User: My target is the cell division protein SepF from Candidatus Thermoplasmatota: MAFWRRKRGKYIDLADYEVEEPEVAEAERAVYVVELGDPDQLRKVKELIEREYVVVFDLTPMMENEFGIKKIASELAEAAKDYGGDAAFIDPGRIIMYVPRGMRIRRQRIRLAAE

My starting minibinder is: QESREERRREIFEYLFSFVTYIINDRIRKKNDDEEFVLNEKQKEVLYKKALEIFEEYIRELEDDGDDDDEDYYYLFSNDELDEMEELVEEKMNQ

This is the structural model for those sequences.
Amino acid sequence: MAFWRRKRGKYIDLADYEVEEPEVAEAERAVYVVELGDPDQLRKVKELIEREYVVVFDLTPMMENEFGIKKIASELAEAAKDYGGDAAFIDPGRIIMYVPRGMRIRRQRIRLAAE
Amino acid sequence: QESREERRREIFEYLFSFVTYIINDRIRKKNDDEEFVLNEKQKEVLYKKALEIFEEYIRELEDDGDDDDEDYYYLFSNDELDEMEELVEEKMNQ
Repeated sequence: MAFWRRKRGKYIDLADYEVEEPEVAEAERAVYVVELGDPDQLRKVKELIEREYVVVFDLTPMMENEFGIKKIASELAEAAKDYGGDAAFIDPGRIIMYVPRGMRIRRQRIRLAAE
Repeated sequence: QESREERRREIFEYLFSFVTYIINDRIRKKNDDEEFVLNEKQKEVLYKKALEIFEEYIRELEDDGDDDDEDYYYLFSNDELDEMEELVEEKMNQ
């Protein structure tokens, strides 16, 4: 005799599952370029980091704001630690790249023949 | 070349300013102490470790042949920053 497959068997019994329907990730791989004029603007794009996009931060509008640049670098390093990603200068003081978990920024530059 | 060594020192000092900022910020948040500032002994420990890491990076570049000193797009990794933070905390607990 087959065991019953009750309609309630699709739902939680007494023994608990984690049974809520999971949020389906509409994952799409993308790279965003975000221009920042001050450190507080980083909060407005924090969702891009949370959604695991690659984000290139252009700090040109604030390149004379030395403390603001340090604050942004510190916050991106913290985000990299918290989410398992990575962050590095592409152009010191001007461009920082953030990559999500599963990616790393190799610090060693590959150099090809120069003129 | 001496001017190349001088430029590398300037690049390192620039990168190190980020290390001190980041480590201060981490310790302030971890200990809920917004007044915390690295003392001179803690800065010395960080400086030595960061310089060690930076010099290893430079040796790897030189092994690839001729390099241009325009390259200083290094930001220390999370593992390196974690190690530096632990060294500072070790000095706090003495």

How does it sit on the target?

Advisor: The binder's first helix lies against a target helix, with Phe18 packing on target Ile69, Lys70, Ala73 and the strand residue Phe89. A binder loop, including Tyr72 to Leu75, meets that strand and target Arg107 and Arg109, while the third helix reaches target Lys81. All structures and outcomes here are model-based predictions, untested by experiment.

User: Binder Tyr14 packs on target Pro92 and hydrogen-bonds to the Gly93 backbone, while binder Glu60 grazes target Gln108. Is Y14Q with E60T harmful or helpful?

Advisor: Harmful, by prediction. Gln14 only brushes target Pro92 and loses the hydrogen bond, and binder Leu75 leaves target Ala88. Thr60 stays peripheral, so the missing tyrosine is the likelier cause.

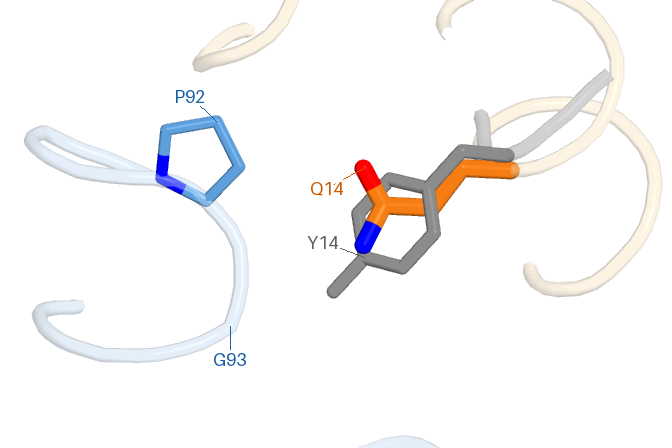
Y14Q near target Pro92 and Gly93, with the old side chain gray, the new one orange and target residues blue. The close-ups each come from a single predicted structure, whose polar contacts are dashed; only those that persist from model to model count as bonds in the text.

User: Binder Tyr21 rests on target Lys70, Lys71 and Ser74, Arg26 lies near target Lys81, and Tyr72 touches target Pro92. Where does the Y21W, R26M, Y72A mutant stand?

Advisor: It is predicted to fall far behind the start. No reliable pose emerges, so contacts cannot tell us which substitution is responsible.

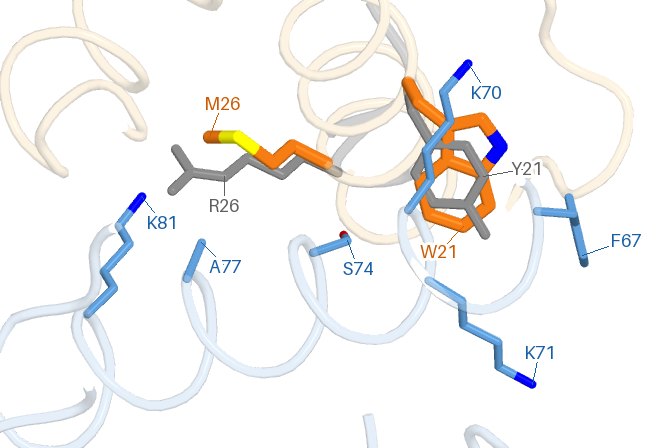
Y21W and R26M near target Lys70, Lys71, Ser74 and Lys81.

User: Y14H again replaces the tyrosine at target Pro92 and Gly93, and Y74I replaces one on target Arg107. Should this mutant bind worse?

Advisor: Yes, weaker binding is expected. His14 just reaches target Glu66, and Ile74 finds no lasting contact. Losing either tyrosine's packing could explain it.

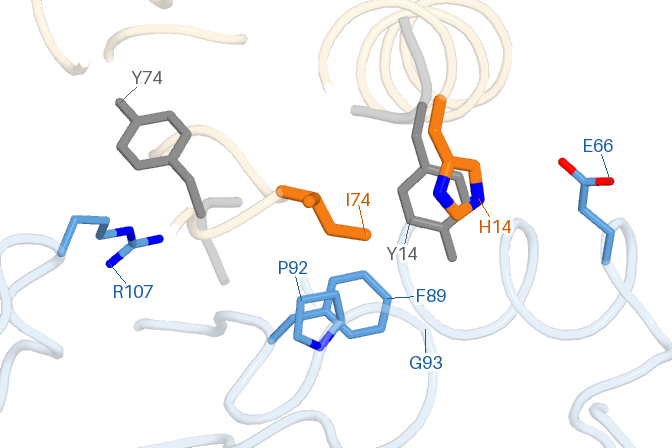
Y14H and Y74I near target Glu66, Pro92, Gly93 and Arg107.

User: Binder Asp67, in the loop, and Asp79, in the third helix, have no steady target partners. How do D67I and D79E alter recognition?

Advisor: Predicted recognition improves, making this the current lead. Ile67 still has no partner, and Glu79 grazes target Arg104. A longer acid may reach that positive charge more easily, but so faint a contact explains little.

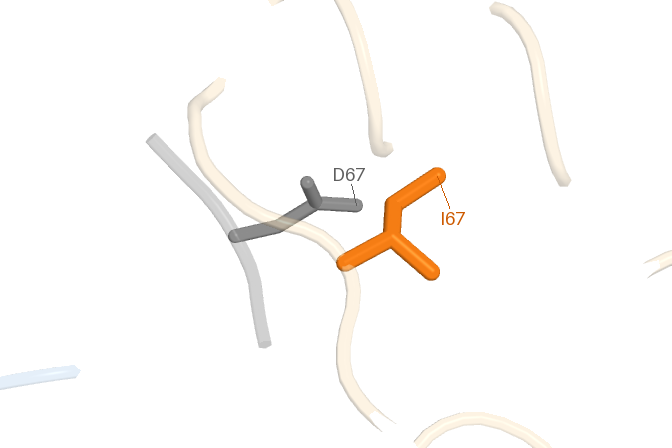
D67I, with no target residue close enough to show.

User: Binder Ile22 packs on target Ser74, and Asp71 forms salt bridges with target Arg109 and Arg111. Do I22Q and D71Y help or harm?

Advisor: They harm the modelled complex greatly. Gln22 still meets target Ser74, while Tyr71 lies against both arginines and hydrogen-bonds to target Arg111. That probably compensates poorly for the lost charge pairing, though the polar glutamine may also cost something.

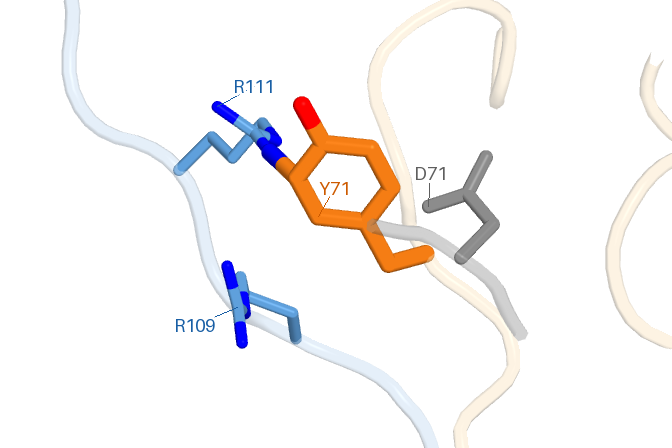
D71Y beside target Arg109 and Arg111.

User: Binder Ser17 brushes target Lys70, and Asn78 rests on target Ala80 and Lys81. Where does S17D with N78L stand against the current lead?

Advisor: Far behind, as computed. Asp17 gains no salt bridge with target Lys70, and Leu78 keeps target Ala80 but loses Lys81. These modest changes leave the size of the drop unexplained.

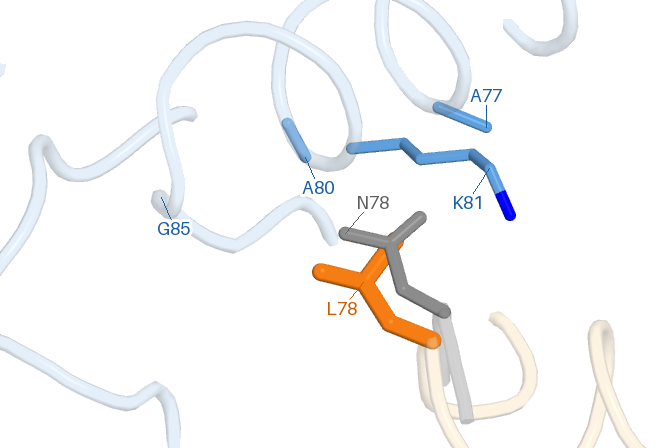
N78L near target Ala77, Ala80, Lys81 and Gly85.

User: N78E changes that same asparagine, and L81Y replaces a leucine grazing target Ala77. Should this mutant bind worse?

Advisor: Yes, far worse by prediction, with no dependable pose. Tyrosine may be too bulky against the target helix, but its effect cannot be separated from the glutamate's.

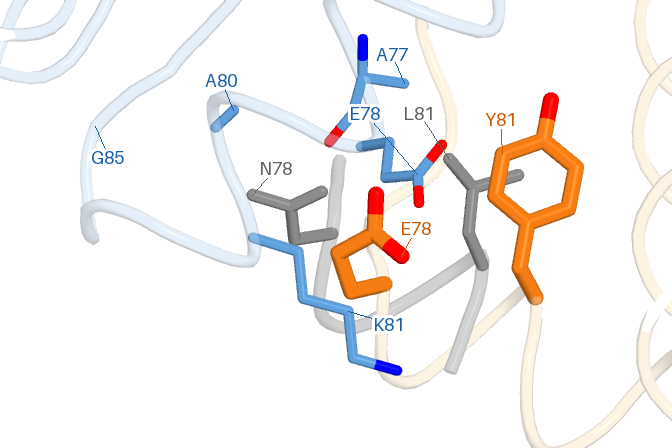
N78E and L81Y near target Ala77, Glu78, Ala80 and Lys81.

User: Binder Tyr21 covers target Lys70, Lys71 and Ser74. In the current lead, binder Tyr73 touches target Ile90 and Pro92, and both packs and hydrogen-bonds with Phe89, Arg107 and Arg109. How do Y21I and Y73W alter recognition?

Advisor: Modelled recognition worsens. Ile21 keeps only target Lys70, and Trp73 retains target Ile90, Arg107 and Arg109 without the hydrogen bonds. Isoleucine probably covers the lysine stems less well than a flat ring, though either substitution could be responsible.

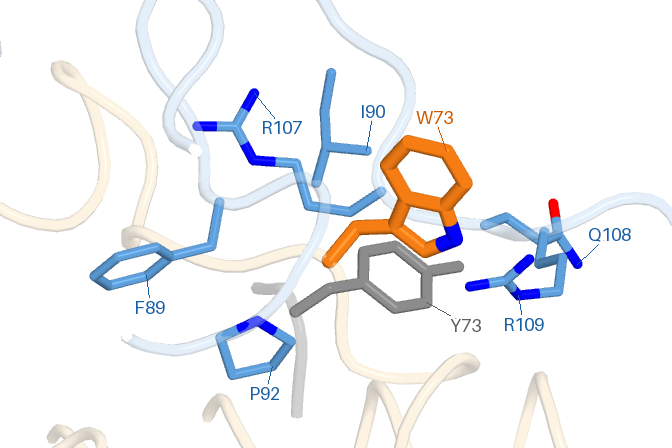
Y73W near target Phe89, Ile90, Pro92, Arg107 and Arg109.

User: Binder Arg26 sits near the like-charged target Lys81, and Glu79 brushes target Arg104. Is R26P with E79K harmful or helpful?

Advisor: Very harmful in the prediction, which finds no trustworthy pose. Proline may break the first helix, and Lys79 may repel target Arg104.

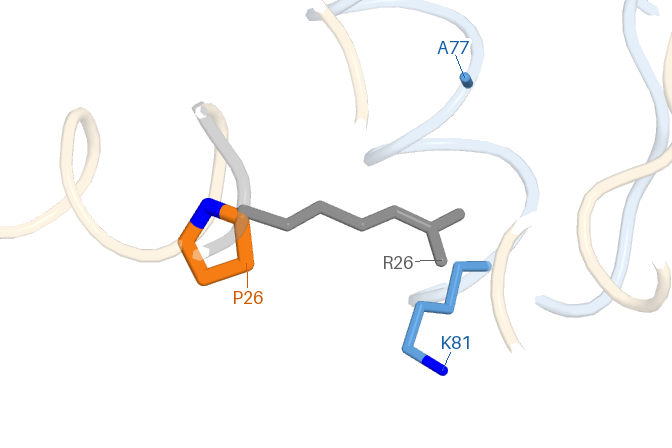
R26P laid onto the earlier design's pose, near target Ala77 and Lys81.

User: Binder Phe18 nestles among target Ile69, Lys70, Ala73 and Phe89. Binder Glu70 makes a backbone hydrogen bond to target Arg109, and Asp71 pairs with target Arg109 and Arg111. Where does the F18P, E70N, D71N mutant stand?

Advisor: Its predicted binding trails the current lead badly, and its placement is uncertain. Proline removes a hydrophobic anchor and may distort the helix, while the asparagines remove charge suited to the arginines. Any of these could contribute.

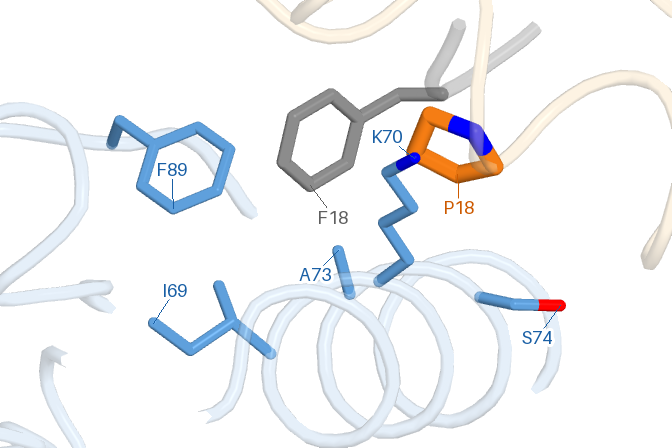
F18P among target Ile69, Lys70, Ala73 and Phe89.

User: Binder Asp66 lightly touches target Arg111, as Glu79 does target Arg104. Should D66E with E79F bind worse?

Advisor: Yes, much weaker binding is expected. Neither new residue holds a contact, and the binder shifts. Its Phe76 gains target Ala73 and Phe89, but its Tyr73 leaves target Ile90 and its Leu75 loses a backbone hydrogen bond to target Arg107, apparently a poor trade.

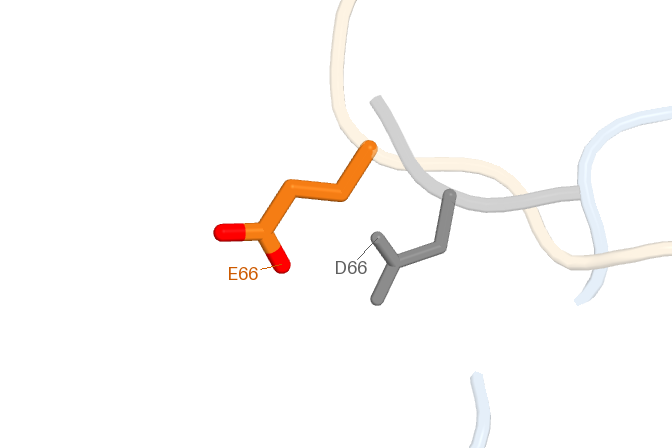
D66E, with the old binder laid onto the new pose and no target residue close enough to show.

User: Binder Tyr21 lies on target Lys70, Lys71 and Ser74, and Asn78 on target Ala80 and Lys81. How do Y21F and N78P alter recognition?

Advisor: Computed recognition improves, so both join the current lead. Phe21 keeps the tyrosine's partners and adds target Phe67, while Pro78 meets target Asp86. Binder Ile22 gains target Ala77, and Glu79 forms a salt bridge with target Arg104. The ring seems not to need its hydroxyl, and proline may suit the third helix's beginning, but neither earns credit alone.

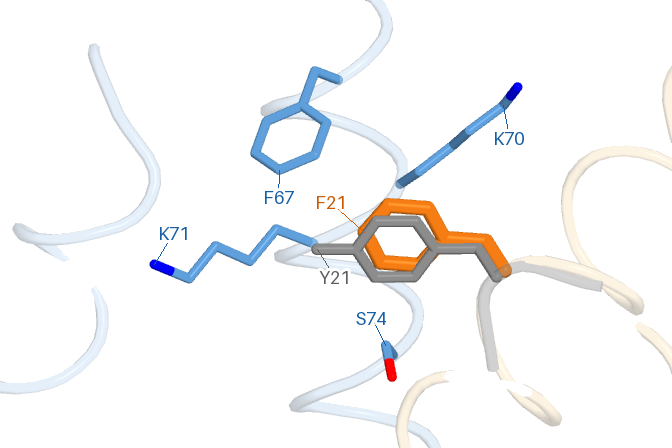
Y21F near target Phe67, Lys70, Lys71 and Ser74.

User: Binder Tyr73 now rests on target Pro92, and Tyr74 on target Arg107. Do Y73L and Y74V help or harm?

Advisor: They are predicted to harm. Leu73 and Val74 keep the same partners, so the contacts offer no clear reason. Perhaps smaller side chains cover them less fully.

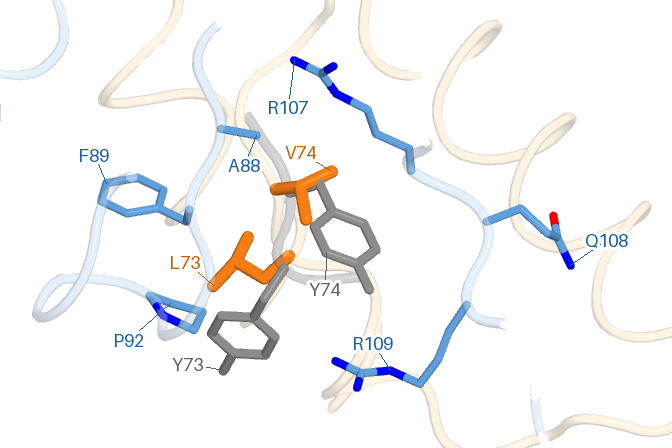
Y73L and Y74V near target Phe89, Pro92, Arg107 and Arg109.

User: Binder Leu75 packs on target Ala88 and Phe89, with a backbone hydrogen bond to Arg107. Where does L75M combined with Y73L and Y74V stand?

Advisor: About level with the current lead in the predictions, so the lead stays. Met75 keeps the hydrogen bond and spans target Ala73, Ala77, Ala87 and Ala88. Leu73 moves to target Arg107, and Val74 to target Phe89. Only L75M distinguishes this from the previous mutant, so it accounts for the recovery, probably because flexible methionine fills the alanine-lined space between helix and strand.

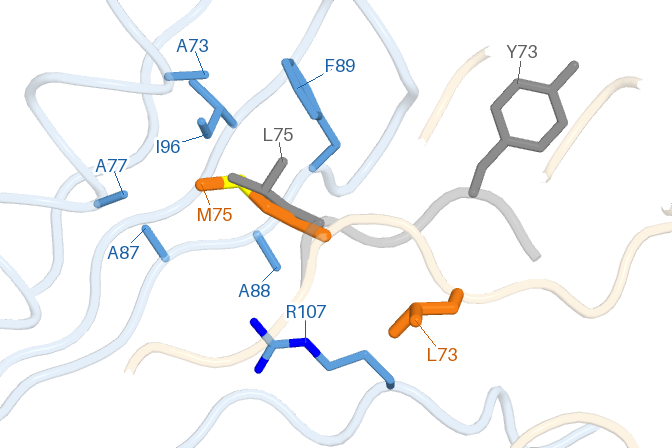
L75M and Y73L near target Ala73, Ala77, Ala87, Ala88 and Arg107.

User: Binder Tyr72 now lacks a steady contact, Leu75 sits on target Ala88 and Phe89, and Phe76 makes a backbone hydrogen bond to target Arg107. Should Y72F, L75M and F76L together bind worse?

Advisor: No, better binding is predicted, and this becomes the current lead. Met75 reaches the alanine patch while retaining target Phe89, Leu76 keeps the backbone bond, and Phe72 has no stable partner. Binder Tyr14 loses its hydrogen bond to target Gly93. The previous comparison points to methionine, though the other substitutions may contribute.

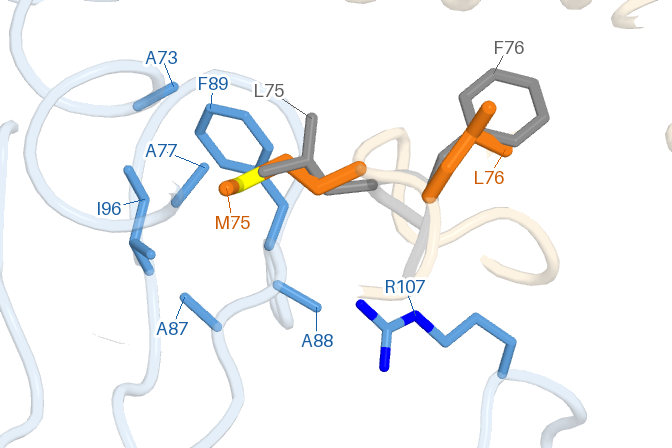
L75M and F76L near target Ala73, Ala77, Ala87, Ala88, Phe89 and Arg107.

User: Binder Ser3 has no steady contact, and Tyr14 now only grazes target Gly93. How do S3T and Y14M alter recognition?

Advisor: Predicted recognition worsens sharply, leaving no convincing pose. The old contacts do not explain this. Tyr14 might support the binder's own shape.

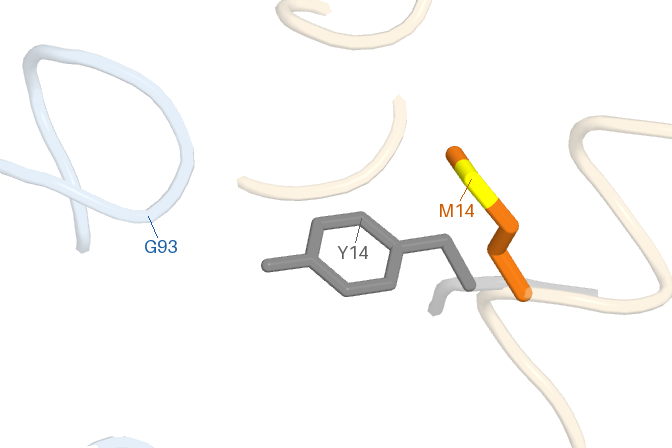
Y14M near target Gly93.

User: Which design is best overall?

Advisor: The one carrying Y21F, D67I, Y72F, L75M, F76L, N78P and D79E, which has a confidently modelled interface and is predicted to bind far better than the start: QESREERRREIFEYLFSFVTFIINDRIRKKNDDEEFVLNEKQKEVLYKKALEIFEEYIRELEDDGDIDDEDFYYMLSPEELDEMEELVEEKMNQ

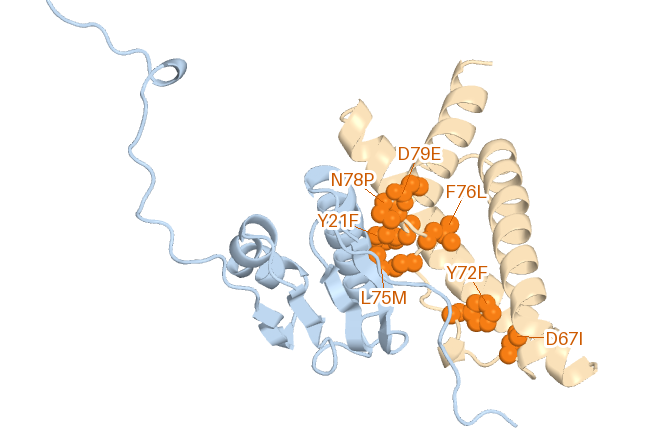
The final complex, with the target pale blue, the binder pale orange and side chains changed from the start as orange spheres.

User: What does this target want from a binder?

Advisor: The predictions favor a hydrophobic center: aromatic rings at binder positions 18 and 21 against the target helix, Ile22 beside them, and Met75 in the alanine patch, the only substitution whose benefit is isolated. Around it, they favor acids facing positive charges, with binder Asp71, Glu79 and Asp82 meeting target Arg111, Arg104 and Lys81 respectively. The binder loop also hydrogen-bonds through its backbone to target Arg107, Arg109 and Arg111.

They favor keeping binder tyrosines 14, 73 and 74, and disfavor losing the acids at 71 and 79 or putting proline within the first helix, although Pro78 fits the third. These cautions are inferences, since each comes from substitutions made in combination.